# Minibinder variants against a Bacillota ribosomal protein domain

The target is a ribosomal protein eL8/eL30/eS12/Gadd45 domain-containing protein from Bacillota.

Target sequence: MENKQKILNMIGLAQKAGKVASGEFSTEKAVKTGKAYTVIVADDSSDNTKKMFTNMCTYYKVPIHFFSDKVSVGHAIGKEFRASLAVLDEGFAKTIEKYFEQGLE

Starting binder sequence: GQEEIDRAEIEATRKWVKRRIRNAKEDIANAKDPEEMARDYVMLFIMLISDLEDVKAVSTPKVKKVIKKQLKILRKQLKIHKKLLKKLEAQ

Here is the predicted structure of the unmutated complex.
């Protein structure tokens, strides 16, 4: 299984466990309140969106990844599309970070 | 208390909507033609509405009431831009 698909599957499991905040507002709130362990932003998001999340995650010291696309990210959590999400659980986040470290190909 | 938490959530939501629209207008001003601009506005309002619906679903009654008013405004804007886009696509 490709690491891209492993990450999407793990995001789906985290969502089923109630450990995902998705959408720009909820992702931003999770980062600012110390609840986000990892942030994923769809790679087809606008440059303005990517810059905003990069600056915020750098300030709050939360790992951020530009990954996949809005449709695929949305489908992983049962939505039509989503530009961003925060993983709210350390265990899920560590596994996702491990897959990112191994590479997407 | 709860009154203070609700007031903070309402303020945060209003600030977020204003910032998101302001930033999008800056990006959309660089659109190459009116049809692209209309598509960008349609997408903006679709995504704003989707995000606020999720927030409303987990909000207290006081916060829900404010979000419902915001959604009504955003849905009117979406309708305006969808009509414009449809007209531009038909040309």
């Amino acid at each position: 299984m490709e690491n891209k698909q492993k990450i999407l599957n793990m995001i789906g499991l985290a969502q089923k466990a109630g450990k995902v905040a998705s959408g720009e507002f909820s992702t931003e709130k999770a980062v600012k309140t110390g609840k986000a362990y990892t942030v994923i932003v769809a790679d087809d998001s606008s440059d303005n969106t990517k810059k905003m999340f990069t600056n915020m995650c750098t300030y709050y010291k939360v790992p951020i990844h530009f990954f996949s696309d809005k449709v695929s990210v949305g489908h992983a959590i049962g939505k039509e599309f989503r530009a961003s999400l925060a993983v709210l659980d350390e265990g899920f986040a560590k596994t996702i970070e491990k897959y990112f470290e191994q590479g997407l190909e | 208390g709860q009154e203070e938490i609700d007031r903070a959530e309402i303020e945060a939501t209003r600030k977020w909507v204003k910032r998101r629209i302001r930033n999008a207008k800056e990006d959309i001003a660089n659109a190459k033609d009116p049809e692209e601009m209309a598509r960008d506005y349609v997408m903006l309002f679709i995504m704003l509405i989707s995000d606020l619906e999720d927030v409303k679903a987990v909000s207290t009654p006081k916060v829900k009431k404010v979000i419902k008013k915001q959604l009504k405004i955003l849905r009117k804007q979406l309708k305006i831009h969808k009509k414009l886009l449809k007209k531009l696509e038909a040309q």

Nothing here comes from an assay: all structures and effects on binding are a model's predictions.

## Aspartate 27 to leucine, methionine 47 to phenylalanine

Problem: With these two mutations, does the binder become less sticky toward the target?

Solution: Yes, it is predicted to be less sticky than the start. Originally, binder Asp27 on helix 1 rests against target Asn48, and binder Met47 on helix 2 against target Lys70 and Phe81. The variant cannot be placed reliably on the target, so contacts offer no explanation.

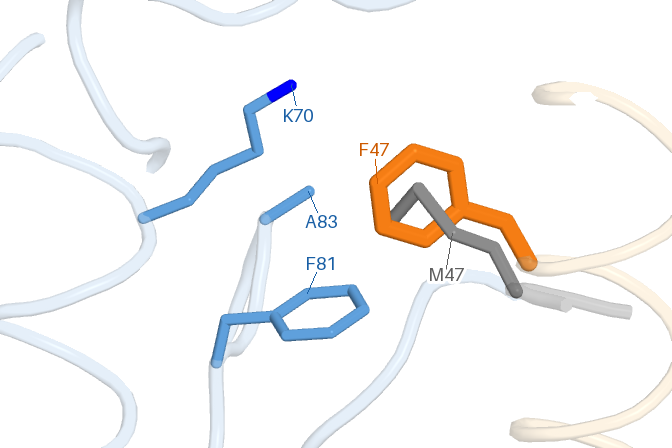
Methionine 47 to phenylalanine, with the old side chain gray, the new one orange, and target Lys70, Phe81 and Ala83 blue. Only one of the repeated predictions is pictured each time, with dashes for its possible hydrogen bonds; the discussion ignores those that don't recur across predictions.

## Aspartate 27 to leucine, valine 55 to tyrosine

Problem: Weaker or stronger: the binder with Leu27 and Tyr55?

Solution: Weaker than the start, the model predicts. Binder Val55 originally touches target Phe25, but the new arrangement is uncertain. Both variants so far replace the aspartate beside target Asn48 with leucine, which casts suspicion on that mutation without isolating it.

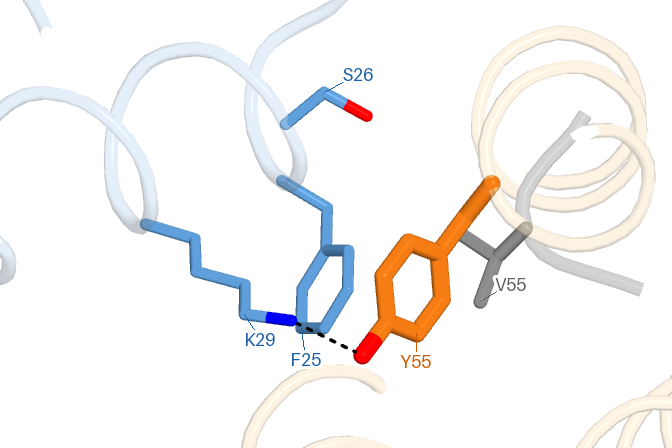
Valine 55 to tyrosine, with target Phe25, Ser26 and Lys29.

## Arginine 19 to valine, arginine 20 to isoleucine

Problem: Could replacing both arginines weaken the interaction?

Solution: Yes, predicted binding is far weaker. In the start, binder Arg19 and Arg20 form salt bridges with target Glu28 and Glu24, respectively. Uncharged side chains cannot do this, a plausible cause, although there is no dependable structure of the variant complex to confirm it.

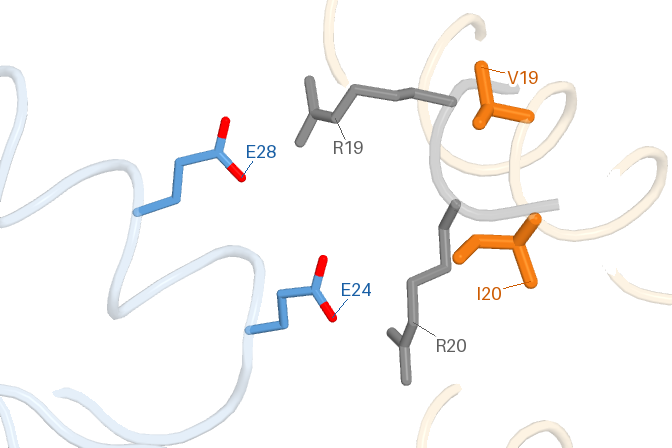
Arginine 19 to valine and arginine 20 to isoleucine, overlaid on the earlier pose, with target Glu24 and Glu28.

## Methionine 47 to tryptophan, aspartate 54 to tryptophan

Problem: Can you tell me if these two tryptophans compromise binding?

Solution: Yes, modelled binding is severely compromised. Binder Asp54 originally pairs with target Lys79 and Arg82, while binder Met47 lies against target Lys70 and Phe81. Lost charge or added bulk could be responsible, but the model settles on no clear placement.

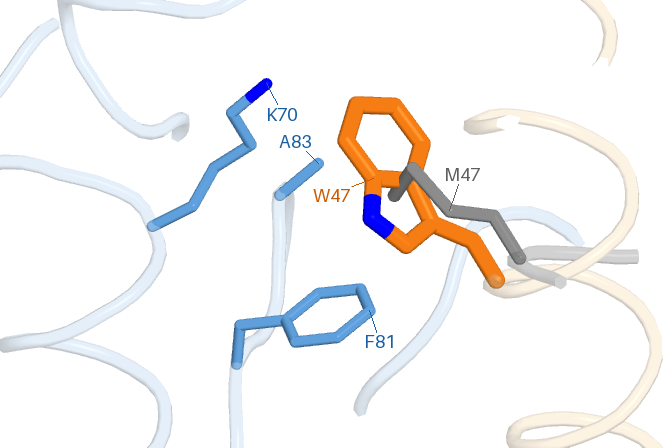
Methionine 47 to tryptophan, with target Lys70, Phe81 and Ala83.

## Arginine 20 to lysine, methionine 47 to tryptophan

Problem: With Lys20 and Trp47, does the binder become less sticky?

Solution: No, it is predicted to be about as sticky as the start. Binder Lys20 keeps the salt bridge to target Glu24, though not arginine's packing, and binder Trp47 still meets target Lys70 and Phe81. Since Trp47 is tolerated here, Trp54 seems the likelier problem in the previous variant.

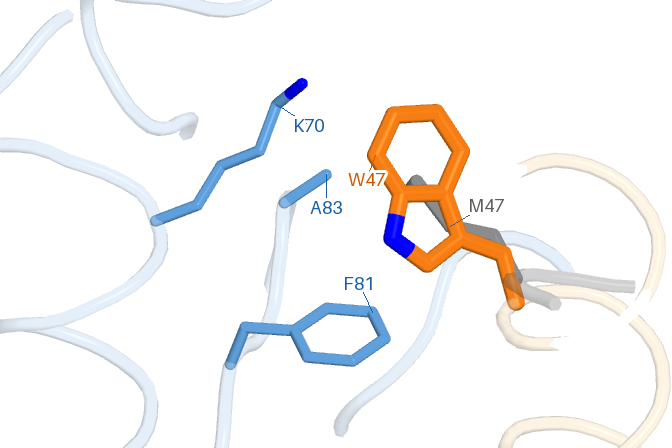
Methionine 47 to tryptophan in this variant, with target Lys70, Phe81 and Ala83.

## Aspartate 54 to threonine

Problem: Weaker or stronger: the binder with Thr54?

Solution: Neither, by prediction. Salt bridges to target Lys79 and Arg82 give way to a hydrogen bond with Arg82. A small polar side chain apparently suffices, suggesting that any trouble with tryptophan here involves more than lost charge.

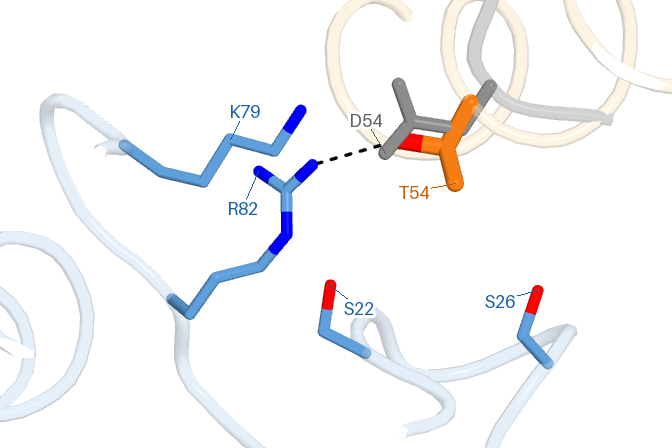
Aspartate 54 to threonine, with target Ser22, Ser26, Lys79 and Arg82.

## Tryptophan 16 to histidine

Problem: Could histidine at binder position 16 weaken the interaction?

Solution: Unlikely; predicted binding stays similar. The smaller ring still lies against target Glu24 and Phe25 and adds a hydrogen bond to Glu28. Binder Met43 gains contact with target Phe81, while binder Ala12 loses target Phe25, so the changes may offset each other. The start remains the best design so far.

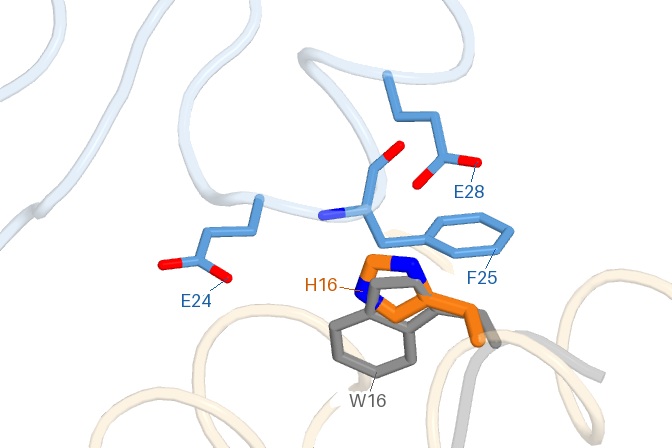
Tryptophan 16 to histidine, with target Glu24, Phe25 and Glu28.

## Tryptophan 16 to phenylalanine, methionine 47 to glutamate

Problem: Do Phe16 and Glu47 in the binder compromise binding?

Solution: They don't; they greatly strengthen predicted binding. Binder Phe16 preserves the contacts with target Glu24 and Phe25. Binder Glu47 still touches target Phe81 and forms a salt bridge with target Lys70, which methionine merely rested against. That charge pairing may help, but neither mutation is tested alone. Both carry forward in the new best design so far.

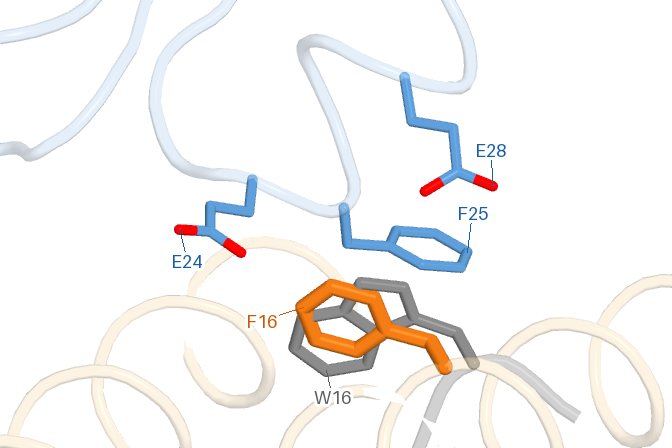
Tryptophan 16 to phenylalanine, with target Glu24, Phe25 and Glu28.

## Arginine 20 to phenylalanine

Problem: With Phe20 added, does the binder become less sticky?

Solution: No, it is predicted to become much stickier. The salt bridge to target Glu24 is replaced by a ring lying against that residue, and the binder shifts. Binder Phe16 now reaches target Glu28, binder Glu47 meets target Gly23, and binder Asp40 hydrogen-bonds to target Ser46. Meanwhile, binder Ala12 loses its hold on target Phe25, and binder Asn23 and Asp27 leave target Asn48.

Glutamate has a hydrocarbon stem that a ring can cover, so the gain may reflect this packing, the new seating, or both. This variant becomes the best design so far.

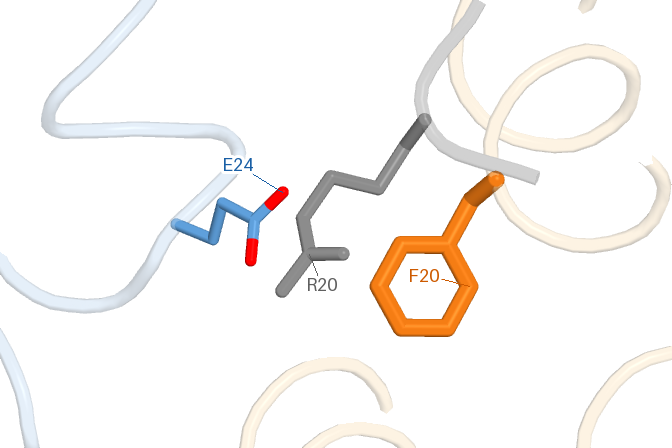
Arginine 20 to phenylalanine, with the old binder overlaid on the new pose beside target Glu24.

## Threonine 13 to isoleucine

Problem: Weaker or stronger: the binder with Ile13?

Solution: Neither; computed binding roughly matches the best design so far. Binder Thr13 only grazes target Phe25, whereas isoleucine sits against it. The extra hydrophobic contact brings no evident benefit, and the mutation is not kept.

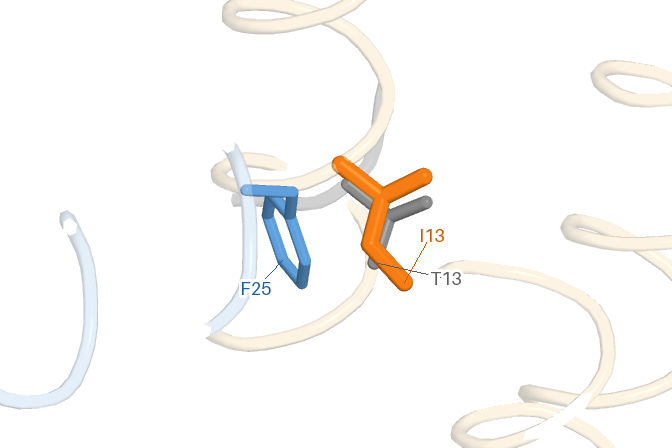
Threonine 13 to isoleucine, with target Phe25.

## Methionine 43 to leucine, aspartate 51 to leucine

Problem: Could these two leucines weaken the interaction?

Solution: Yes, it is predicted to weaken sharply. Binder Asp51 hydrogen-bonds to the backbone of target Glu24, Phe25 and Ser26, and to the Ser26 side chain. Leucine cannot make these bonds and touches only target Phe25. Binder Leu43 retains target Phe81, but the binder moves, separating its Phe20 from target Glu24 and its Ile46 from target Phe81. Losing the aspartate's network is the likeliest cause, though it is not isolated.

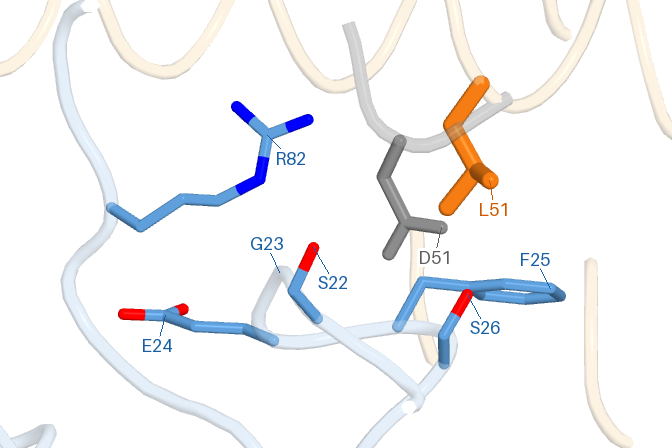
Aspartate 51 to leucine, with target Ser22 through Ser26 and Arg82.

## Threonine 13 to tyrosine

Problem: Can you tell me if tyrosine at binder position 13 compromises binding?

Solution: Yes, predicted binding suffers badly. Tyrosine turns a glancing contact with target Phe25 into a full one, but binder Val55 loses that same ring. Since isoleucine reaches it harmlessly, the larger tyrosine may be crowding out an existing contact.

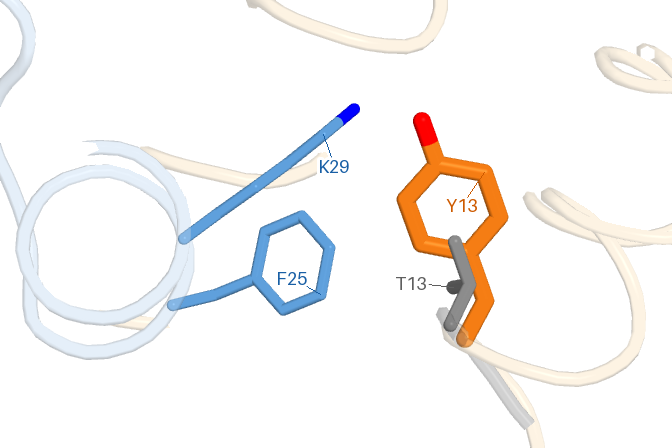
Threonine 13 to tyrosine, with target Phe25 and Lys29.

## Phenylalanine 16 to valine, arginine 19 to lysine

Problem: With Val16 and Lys19, does the binder become less sticky?

Solution: Yes, far less sticky in the model. Binder Phe16 spans target Glu24, Phe25 and Glu28, while valine reaches only Phe25. Binder Lys19 preserves the salt bridge to target Glu28. This points toward the missing ring, although the lysine could contribute.

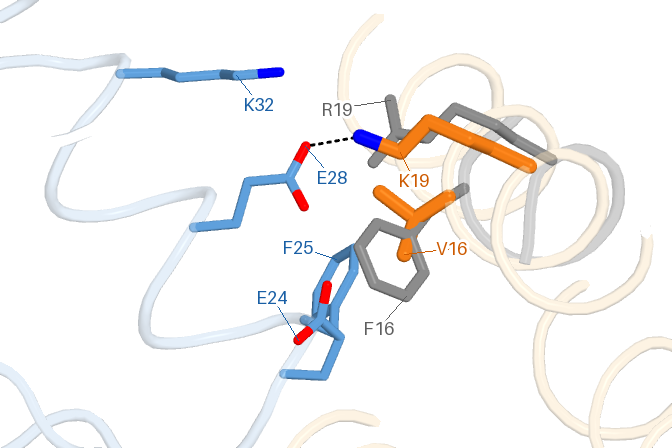
Phenylalanine 16 to valine and arginine 19 to lysine, with target Glu24, Phe25, Glu28 and Lys32.

## Phenylalanine 20 to asparagine, serine 50 to glutamine

Problem: Weaker or stronger: the binder with Asn20 and Gln50?

Solution: Much weaker, by prediction. Binder Gln50 keeps serine's hydrogen bond to target Arg82, but binder Asn20 hardly reaches target Glu24. Binder Leu44 picks up contact there, while binder Asp40 loses its bond to target Ser46. The result fits a role for the ring at position 20, without clearing the glutamine.

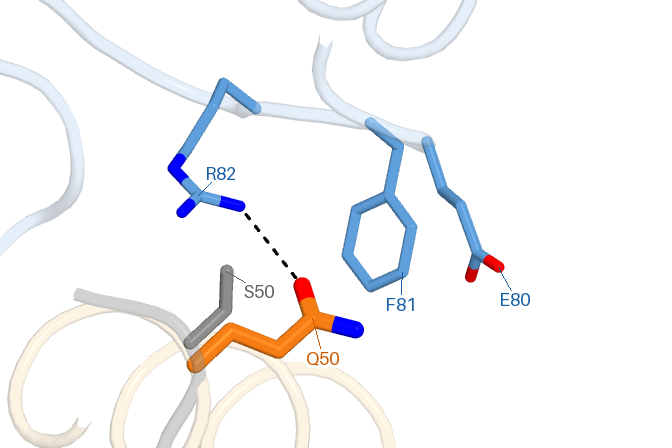
Serine 50 to glutamine, with target Glu80, Phe81 and Arg82.

## Alanine 12 to phenylalanine

Problem: Could phenylalanine at binder position 12 weaken the interaction?

Solution: Unlikely; it is expected to stay similar. Alanine only brushes target Phe25, whereas the ring lies across target Phe25, Glu28 and Lys29. Binder Leu48 also gains target Phe25. The contacts do not explain why this brings no advantage, and the mutation is not kept.

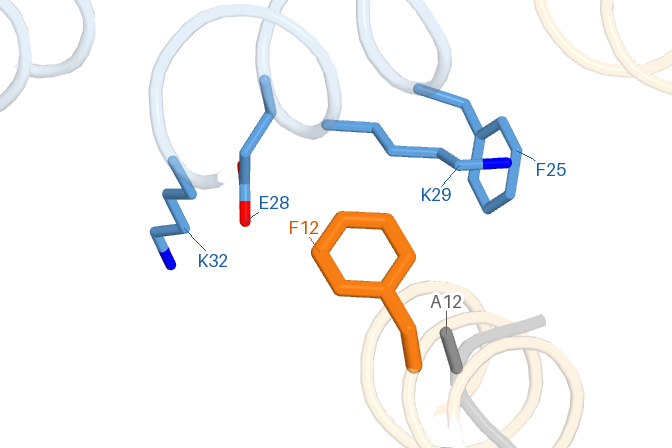
Alanine 12 to phenylalanine, with target Phe25, Glu28, Lys29 and Lys32.

## Methionine 37 to glycine, aspartate 51 to glutamate

Problem: Do Gly37 and Glu51 in the binder compromise binding?

Solution: Yes, computed binding falls steeply. Glycine gives up only a faint contact with target Asn48, and binder Glu51 retains aspartate's hydrogen bonds. However, binder Glu47 loses target Gly23 and the Glu24 backbone, and binder Asp40 loses its bond to target Ser46. The longer acid may displace helix 2, or flexible glycine may destabilize it; this variant cannot separate the two.

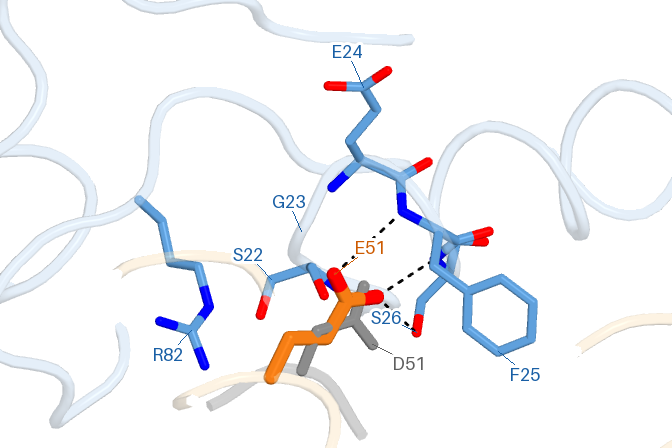
Aspartate 51 to glutamate, with target Ser22 through Ser26 and Arg82.

## Glutamate 47 to glycine

Problem: With Gly47, does the binder become less sticky?

Solution: Yes, it is predicted to be less sticky. In the best design so far, binder Glu47 nestles against target Gly23, Phe81 and Arg82 and hydrogen-bonds to the backbone of target Glu24 and Ala83. Glycine only skims target Glu24 and Phe81. New contacts elsewhere, including binder Asp40 with target Thr49, apparently cannot make up for the missing side chain, and glycine may also loosen the helix.

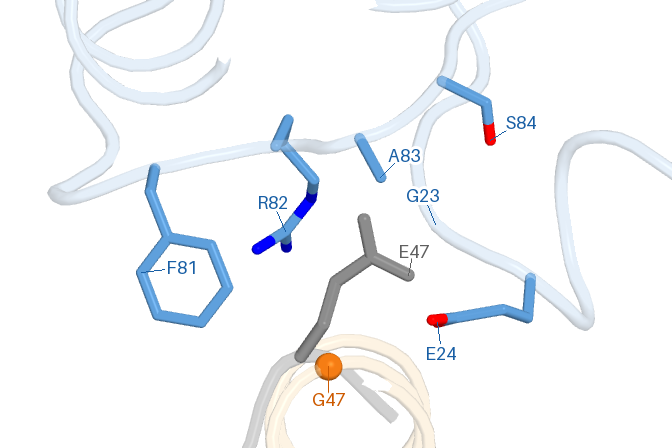
Glutamate 47 to glycine, with target Gly23, Glu24 and Phe81 through Ser84.

## Methionine 43 to tryptophan, valine 55 to phenylalanine

Problem: Weaker or stronger: the binder with Trp43 and Phe55?

Solution: Far weaker, the model predicts. Binder Trp43 keeps target Phe81 and adds Glu80, while binder Phe55 keeps target Phe25 and adds Lys29. But the binder shifts: its Ile46 leaves target Phe81, and its Asp40 and Glu47 lose hydrogen bonds to target Ser46 and the Glu24 backbone, respectively. Either ring, or both, may be too bulky for the earlier fit.

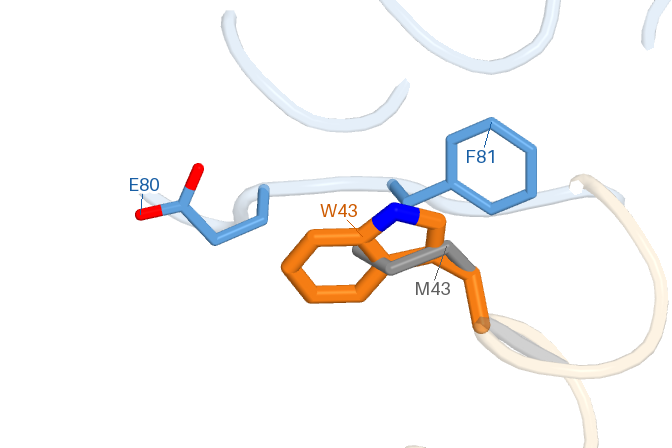
Methionine 43 to tryptophan, with the old binder overlaid on the new pose beside target Glu80 and Phe81.

## What the predictions favor

The best design overall combines tryptophan 16 to phenylalanine, arginine 20 to phenylalanine and methionine 47 to glutamate. Its predicted binding is far better than the start's, and its interface is modelled with confidence.

Final binder sequence: GQEEIDRAEIEATRKFVKRFIRNAKEDIANAKDPEEMARDYVMLFIELISDLEDVKAVSTPKVKKVIKKQLKILRKQLKIHKKLLKKLEAQ

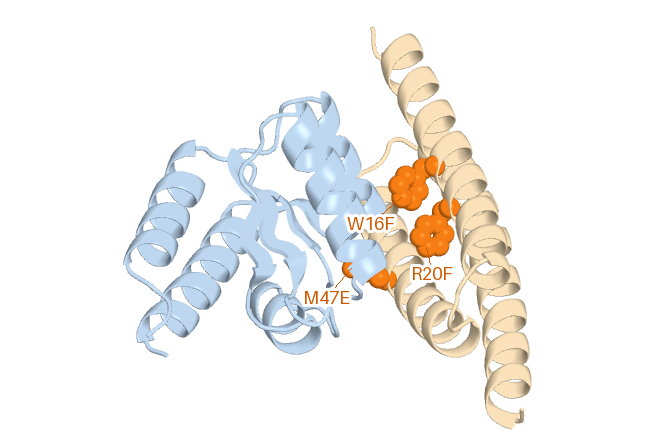
The final complex, with the target pale blue, the binder pale orange, and side chains that differ from the start as orange spheres.

On binder helix 1, the predictions favor phenylalanines at 16 and 20, which together cover target Glu24, Phe25 and Glu28. Beside target Glu24, a ring does better than a complementary charge. Binder Glu9 and Arg19 flank this patch with salt bridges to target Lys29 and Glu28, respectively.

On helix 2, they favor acids that hydrogen-bond to the target's backbone: binder Asp51 at the start of the target helix, Glu24 to Ser26, and binder Glu47 between target Glu24 and Ala83. Binder Asp40 bonds to target Ser46, and small polar residues at binder positions 50 and 54 suit target Arg82, with charge optional at 54. Moderately sized hydrophobic side chains meet the target's rings: binder Met43 and Ile46 at target Phe81, and binder Leu52 and Val55 at target Phe25.

The predictions argue against tyrosine at binder position 13 and glycine at 47. With less certainty, because the mutations come in pairs, they also discourage replacing Asp51, putting small side chains at 16 or 20, and adding large rings at 43, 54 or 55. Extra contact around target Phe25 brings no predicted gain by itself, so preserving the backbone hydrogen bonds and the existing fit appears to matter more than covering more surface.